Engineer: A glycine, flanked by valine and isoleucine, sits midway along a strand in the site on our target, dihydroneopterin aldolase from Alphaproteobacteria.

The target sequence is: MKTGNALRISEIPHSGIHFEEMTVSLRDHVLSAMIGIHDHEQLAEQRIRVNLELSRLCPVTDHEPERNTFGIDSLADLVEAIVGEGHTNLVESLAEKIAACCLDIPLSKSVRVRVEKLDIIEDAASVGIEIERRNEMEMTQ

The starting 65-residue minibinder is: MKKFKSLEEAKEFFKEFMKDNYPDSRIFVKLKGDDNQEYELDPESAEDDPEAVEKMLEELNRFFR

Backbone model:
């Protein structure tokens, strides 16, 4: 049994290797961030809401099916880490950072990121940015 | 830019923040209706609906005061 080496193709029977597209979603993840969009908003803590849809190609074999599930907790941890290290993040820049980090995950195909700045007044509205980024997985060889 | 008078002004404001580094991005606005459901409005697709544009500008101006 092979553990810790989920993506080693050479350890799989030649005709038994295939990849399946798996989607991992983070939905309505609310957290506080220091957002500096305007002078009157300066470096103030504001609530944001993050939504992610990460598509990955996951190798599937008869004896390693659980390696196909990249956990939702990992996405939440990634978002919290990115937000926690930035003090002057713009909503637009934050979305790009999240997308880039998601695409650095092995076998990531694409990610759709939505970041909303929540209106504290009565929670009646939000304004958000949506981006979609893809890896150029050109395997010409 | 604290007050947008048109949807085009709002789009230009966000372009300044996004520059050429965010080519596939779009802005959206969510509003909570009387039924407590959230409705999403896309500035680029809402231009044919004057009422939607007016609501969107009002929320953008409130949000970025």
């Amino acid at each position: 049994m092979k553990t810790g080496n989920a993506l080693r193709i050479s350890e799989i029977p030649h005709s038994g290797i295939h990849f399946e597209e798996m989607t991992v979603s983070l939905r309505d993840h609310v957290l506080s961030a220091m957002i500096g969009i305007h002078d009157h908003e300066q470096l103030a803590e504001q609530r944001i809401r993050v939504n992610l849809e990460l598509s990955r190609l996951c190798p599937v074999t008869d004896h390693e099916p659980e390696r196909n599930t990249f956990g939702i907790d990992s996405l939440a941890d990634l978002v919290e880490a990115i937000v926690g290290e930035g003090h002057t993040n713009l909503v637009e820049s934050l979305a790009e950072k999240i997308a880039a980090c998601c695409l650095d995950i092995p076998l990531s195909k694409s990610v759709r990121v939505r970041v909303e700045k929540l209106d504290i007044i009565e929670d009646a509205a939000s304004v958000g940015i949506e981006i979609e980024r893809r890896n150029e997985m050109e395997m010409t060889q | 830019m604290k007050k947008f008078k048109s949807l085009e002004e709002a789009k230009e404001f966000f372009k300044e923040f996004m520059k050429d580094n965010y080519p596939d991005s779009r802005i959206f606005v969510k509003l909570k209706g009387d039924d407590n459901q959230e409705y999403e409005l896309d500035p680029e697709s809402a231009e044919d609906d004057p009422e939607a544009v007016e609501k969107m500008l009002e929320e953008l101006n409130r949000f970025f005061r």

How do they meet?

Analyst: That glycine is the target's G128. The binder's first strand runs alongside it, pairing backbone to backbone, while the binder's helices cover nearby side chains. All structures and binding effects here are computed, not measured in a laboratory.

Engineer: The first design makes four binder replacements: K2R, F17W, R26A and F63R. K2 has no steady contact, F17 grazes target E92, R26 pairs with and salt-bridges target E130, and F63 rests on target K117 and V127. What happens?

Analyst: It is a predicted loss, with no reliable pose. Removing a salt bridge or putting charge against a valine could be responsible, but the effects cannot be separated. The start remains the parent sequence, the best so far.

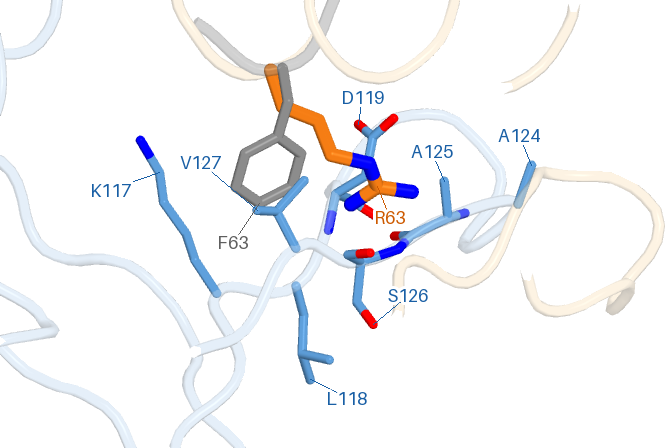
F63R overlaid on the earlier pose near target K117 and V127, with the old side chain gray, the new one orange and target residues blue. Only one of the repeated predictions is pictured each time, with dashes for its possible hydrogen bonds; the description keeps to bonds found in a majority of the models.

Engineer: What about N21G, R26K, I27L and E38W? Loop residue N21 has no lasting contact. In the strands, R26 pairs with target E130, I27 lies on target I129, and E38 salt-bridges target R49.

Analyst: The calculation favors this design, which becomes the parent sequence. The pose shifts, and W38 covers target D123, A124 and A125. K26 keeps the backbone bond without the salt bridge, while G21 and L27 only brush the target. Binder F14 and F17 reach target V127 and I120. Broader nonpolar contact may explain it, though no single replacement can take the credit.

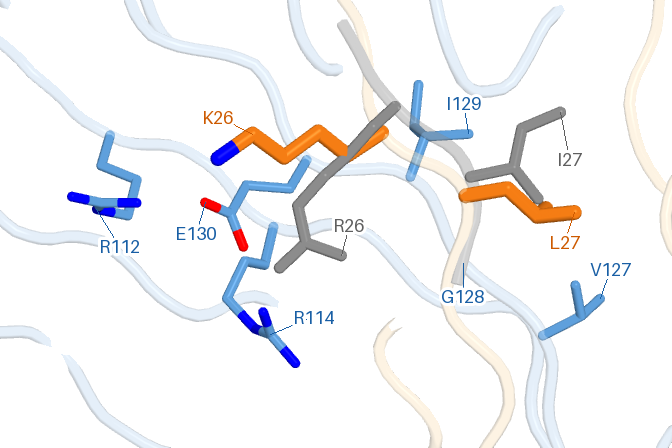
R26K and I27L beside target R114, V127, G128, I129 and E130.

Engineer: Take E16K with K30I. E16, in the first helix, touches target H38. K30, in the first strand, salt-bridges target E116 and pairs with S126, close to the target's positive R49 and R114.

Analyst: That gives a predicted loss. I30 keeps only the backbone bond, K16 hardly reaches H38, and binder K32 loses its salt bridge to target D123. Those charge pairs may be worth more than relief from the nearby arginines.

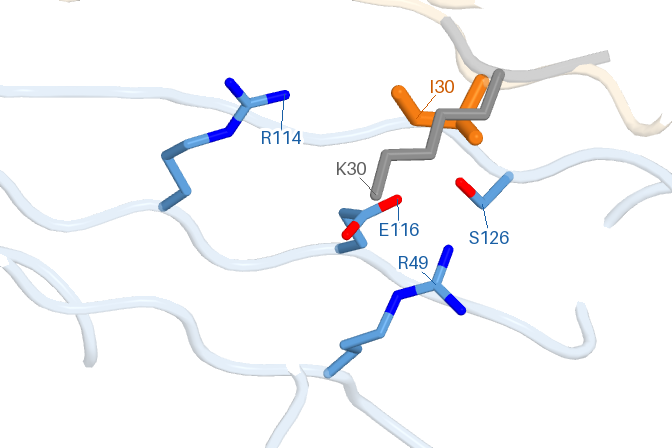
K30I with target R49, R114, E116 and S126.

Engineer: And K19R, D24N, L27K and V29A? Loop residue K19 rests on target H38 and L90, while D24, L27 and V29 skim the target's strand between S126 and R133.

Analyst: The predicted loss is large, and no dependable pose emerges. Positions 27 and 29 may face the binder's own core, where added charge or lost bulk would unsettle the strand.

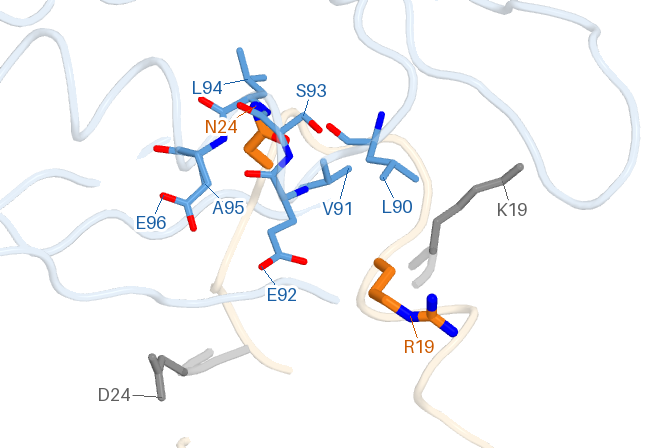
K19R and D24N overlaid on the earlier pose, with target residues L90 through E96.

Engineer: Consider F28W, L31N, E40L and F64Y. F28 lies over target G128 and its neighbors, L31 touches target A125, E40 salt-bridges target R114, and F64 touches target I121.

Analyst: This design is strongly disfavored by the calculation and cannot be placed with confidence. Glycine's missing side chain plausibly leaves a hollow that suits phenylalanine better than tryptophan, but lost charge pairing and added polarity are also suspects.

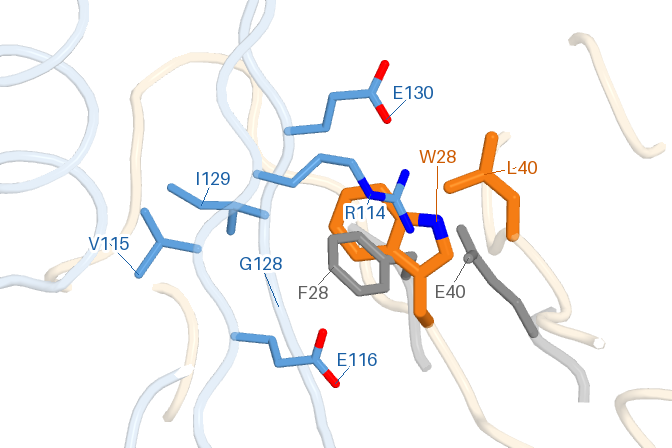
F28W and E40L overlaid on the earlier pose near target R114, E116, G128 and E130.

Engineer: How do D24Q and L27N fare? D24 lightly touches target E130, I131 and R133, and L27 does the same at target V127 and G128.

Analyst: They bring a large predicted loss, without a trustworthy pose. Such faint contacts explain little. A polar residue at 27 may disturb the binder's fold, though D24 changes too.

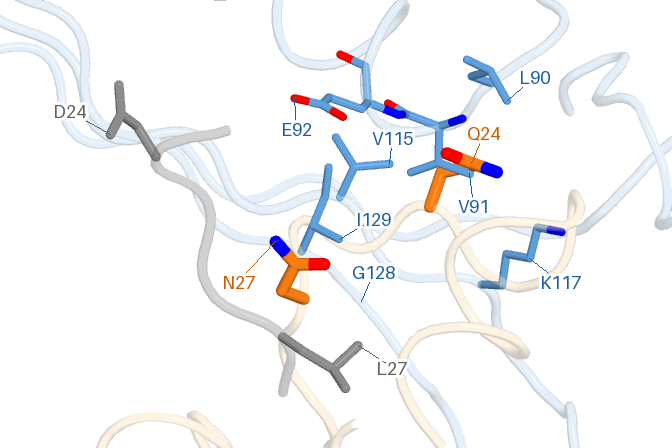
D24Q and L27N overlaid on the earlier pose near target V91, E92, G128 and I129.

Engineer: What does L31W do alone? That first-strand leucine sits against target A125.

Analyst: The calculation disfavors it and settles on no convincing pose. Tryptophan may be too bulky beside the paired strands.

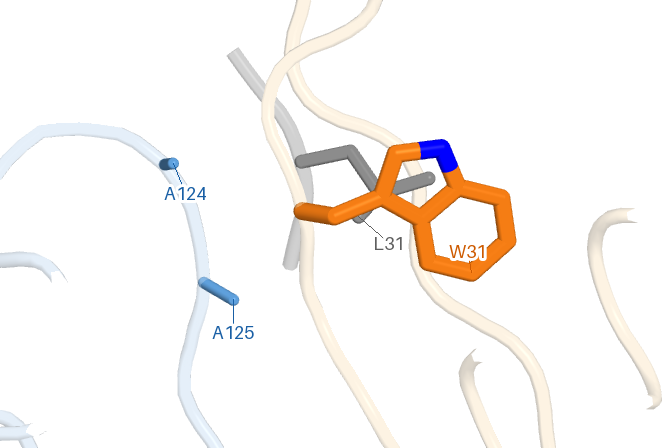
L31W with target A124 and A125.

Engineer: And L31F, replacing the same contact with target A125?

Analyst: It is a predicted loss too. F31 only grazes target A124 and A125, and binder K32 loses both its packing on A124 and its salt bridge to target D123. Both aromatics seem to fit this spot less well than leucine.

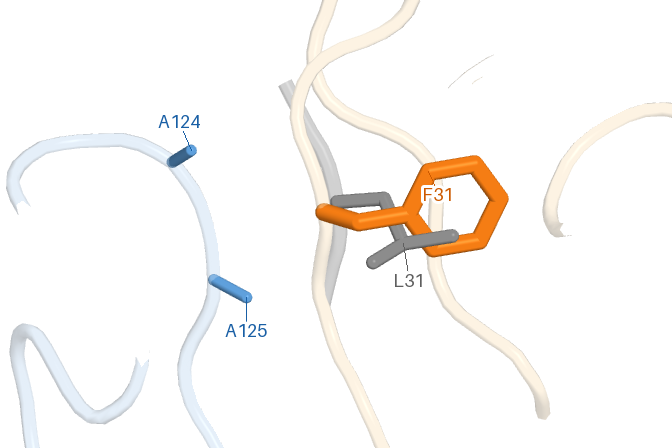
L31F with target A124 and A125.

Engineer: What about K19F, in the loop touching target H38 and L90?

Analyst: Predicted binding is essentially unchanged, so the parent sequence stays. F19 lies on target E92 and I129 instead, apparently trading one set of contacts for another of similar worth.

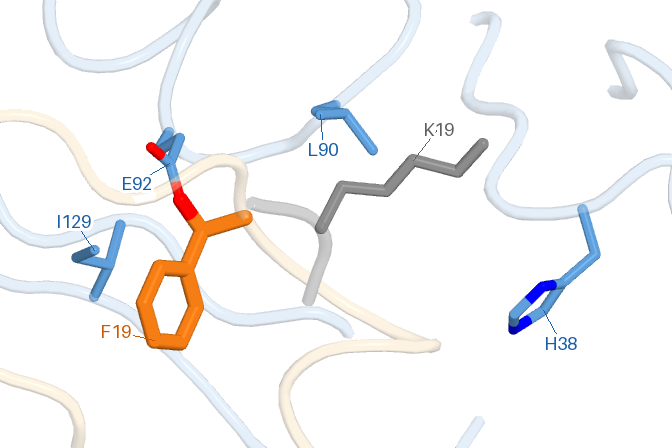
K19F with target H38, L90, E92 and I129.

Engineer: Take F17V in the first helix. F17 packs against target I120 and V127, and its backbone hydrogen-bonds to target K117.

Analyst: This is a predicted gain, and it joins the parent sequence. V17 keeps those contacts, while binder M18 now reaches target K117 and binder F64 reaches target I120. The smaller nonpolar side chain probably lets its neighbors settle closer.

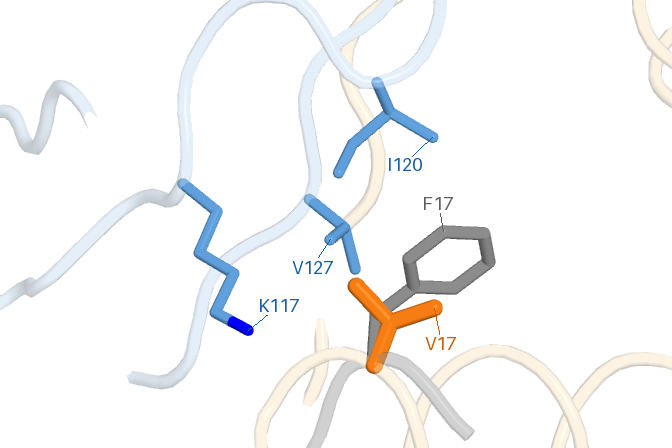
F17V with target K117, I120 and V127.

Engineer: And F63L in the second helix, where the ring now rests on target A124?

Analyst: It is disfavored by the calculation. L63 only skims target I121 and A124, although binder L27 gains packing on target V127. Leucine may be too small to fill the ring's space.

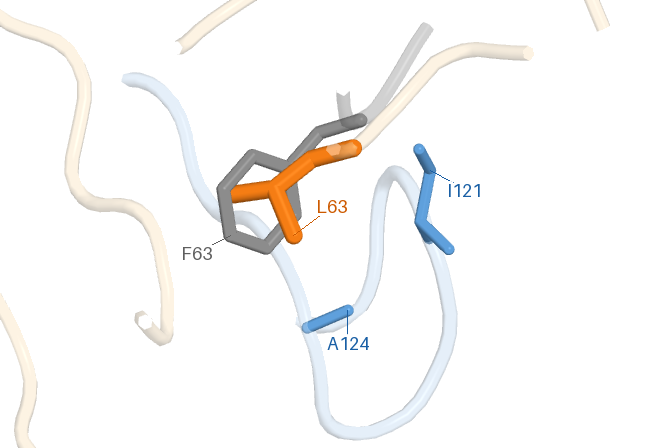
F63L with target I121 and A124.

Engineer: Then E59A with R62I? Both are charged second-helix residues with no steady target contact.

Analyst: The pair yields a large predicted gain and is carried forward. The pose shifts, I62 packs against target I120 and I121, and A59 lightly touches the same patch. Binder F13, F14 and V17 meet target H38, I129 and E92 respectively, though V17 loses its bond to target K117. Nonpolar side chains likely suit those isoleucines better than charges do, but each replacement's share is unknown.

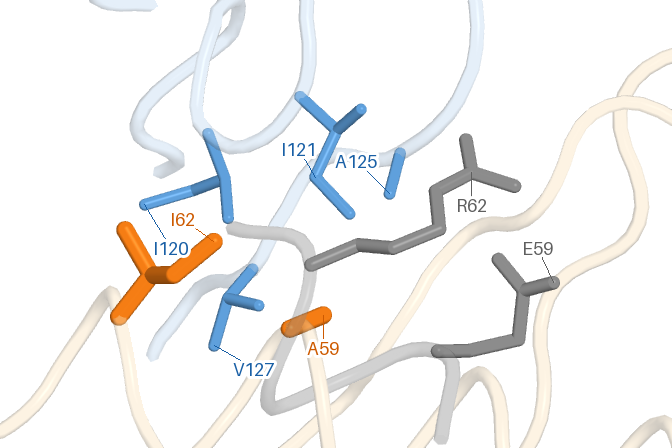
E59A and R62I near target I120, I121, A125 and V127, with the old binder overlaid on the new pose.

Engineer: Consider K26Y, K30R, F64L and R65W. K26 pairs with target E130, and K30 salt-bridges target E116. At the binder's tail, F64 touches target H38, while R65 rests on target I37 and forms backbone bonds with H38 and D39.

Analyst: The calculation strongly disfavors this design. Y26 and R30 preserve the backbone pairing, and R30 the salt bridge, but L64 and W65 scarcely touch the target's loop. Binder F13 also leaves target H38, and binder F63 leaves target I129. The loosened tail is a plausible cause.

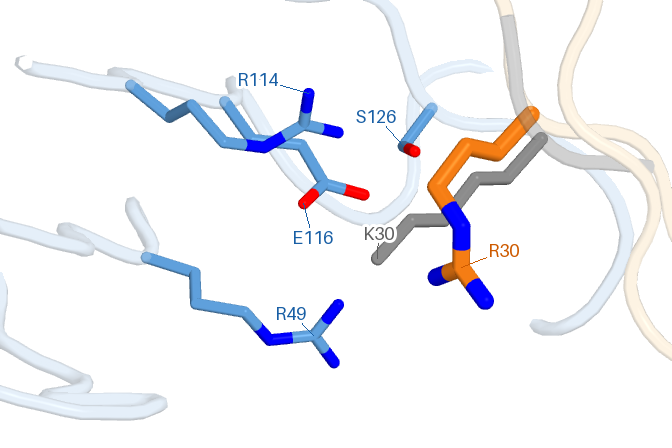
K30R with target R49, R114, E116 and S126.

Engineer: What about K26H alone? The lysine packs on target E130 and pairs with its backbone.

Analyst: The prediction comes out about level, and K26 stays. H26 loses the packing but retains the backbone bond, which seems to be this position's main job.

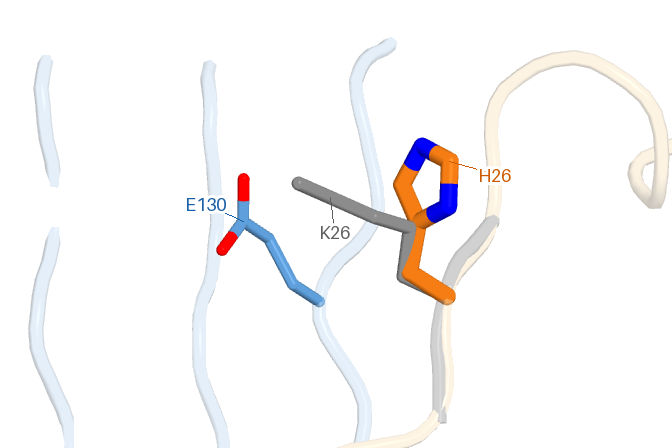
K26H with target E130.

Engineer: How about M18R, F28Y, L31I and K32N? M18 touches target E92, F28 covers target G128, L31 meets target A125, and K32 pairs with target A124 and salt-bridges D123.

Analyst: A large predicted loss follows, with no credible pose. Three replacements fall in the pairing strand, so an awkward hydroxyl, altered branching or a missing salt bridge could each contribute, as could the new charge at 18.

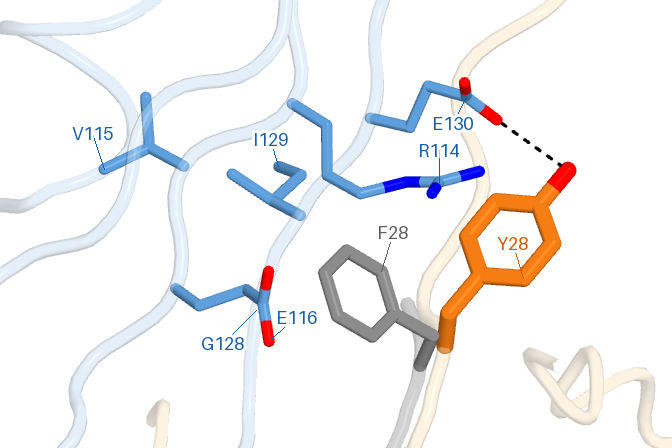
F28Y with target R114, E116, G128, I129 and E130.

Engineer: And L27K by itself? L27 only brushes target V127, G128 and I129.

Analyst: It is heavily disfavored by the calculation, and the pose becomes uncertain. This isolates position 27: despite little target contact, it probably needs a nonpolar side chain to support the strand. That also fits the earlier designs with lysine or asparagine there.

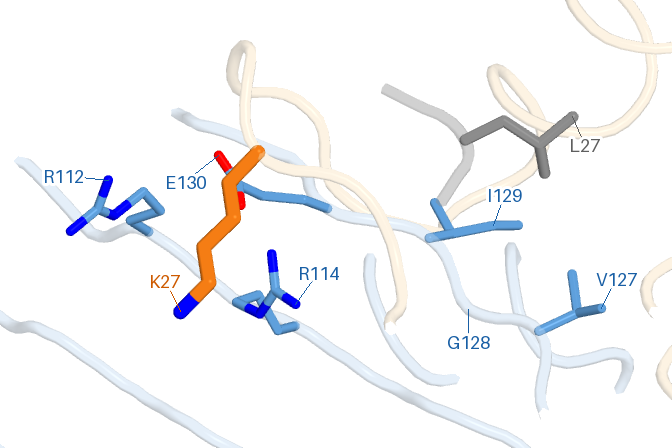
L27K overlaid on the earlier pose near target V127, G128, I129 and E130.

Engineer: Take D24S with W38E. Loop residue D24 now makes backbone bonds to target E132 and R133, and W38 covers target D123 through A125.

Analyst: The result is a predicted loss. S24 still bonds to both partners, and E38 regains the salt bridge with target R49 but sits near the target's negative E116. Binder K32 loses target D123, and binder I62 loses target I121. Tryptophan's cover may be worth more than the salt bridge, though D24S is not separated from it.

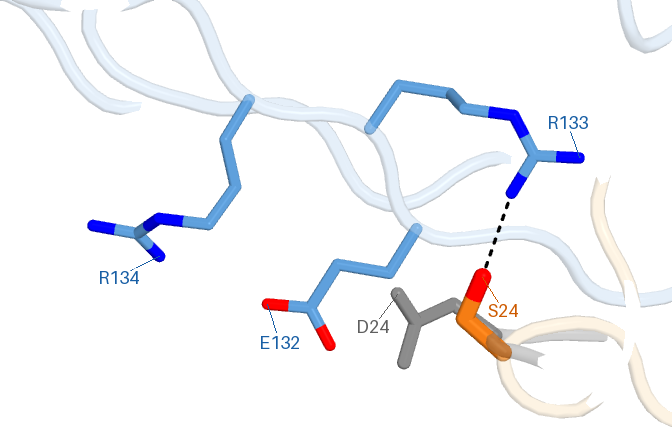
D24S with target E132, R133 and R134.

Engineer: Which design is best overall?

Analyst: The one carrying F17V, N21G, R26K, I27L, E38W, E59A and R62I. It shows a large predicted gain over the start, with a confidently modelled interface.

Its sequence is: MKKFKSLEEAKEFFKEVMKDGYPDSKLFVKLKGDDNQWYELDPESAEDDPEAVEKMLEALNIFFR

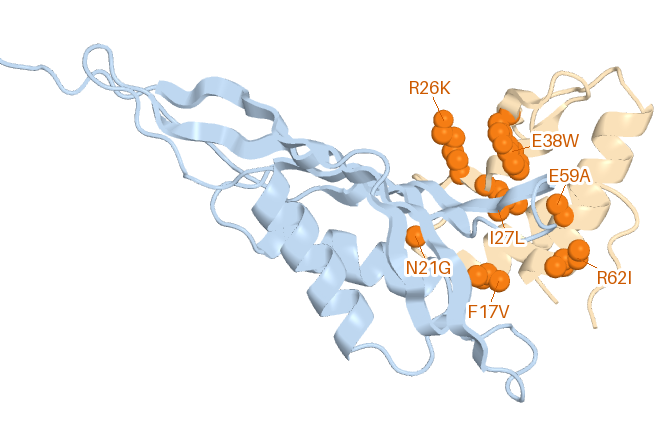
The final complex, with the target pale blue, the binder pale orange and side chains that differ from the start as orange spheres.

Engineer: So what does this target want from a binder?

Analyst: The predictions favor a paired strand, with binder positions 24, 26, 28, 30 and 32 bonding to the backbone of target E132, E130, G128, S126 and A124. They favor keeping phenylalanine at 28 over the glycine, lysines at 30 and 32 for target E116 and D123, and glutamate at 40 for target R114, although those positions change only in combinations. Position 26 accepts lysine or histidine.

Around that strand, they favor nonpolar cover: tryptophan at 38 over target D123 through A125, alanine at 59 with isoleucine at 62 by target I120 and I121, and phenylalanine at 63, which finally lies against target V91, I120, V127 and I129. Valine is preferred to phenylalanine at 17, and the binder's tail appears best left on the target's loop from I37 to D39.

The calculation argues for avoiding charge, and probably any polar side chain, at 27, aromatic bulk at 31, and shrinking 63 to leucine.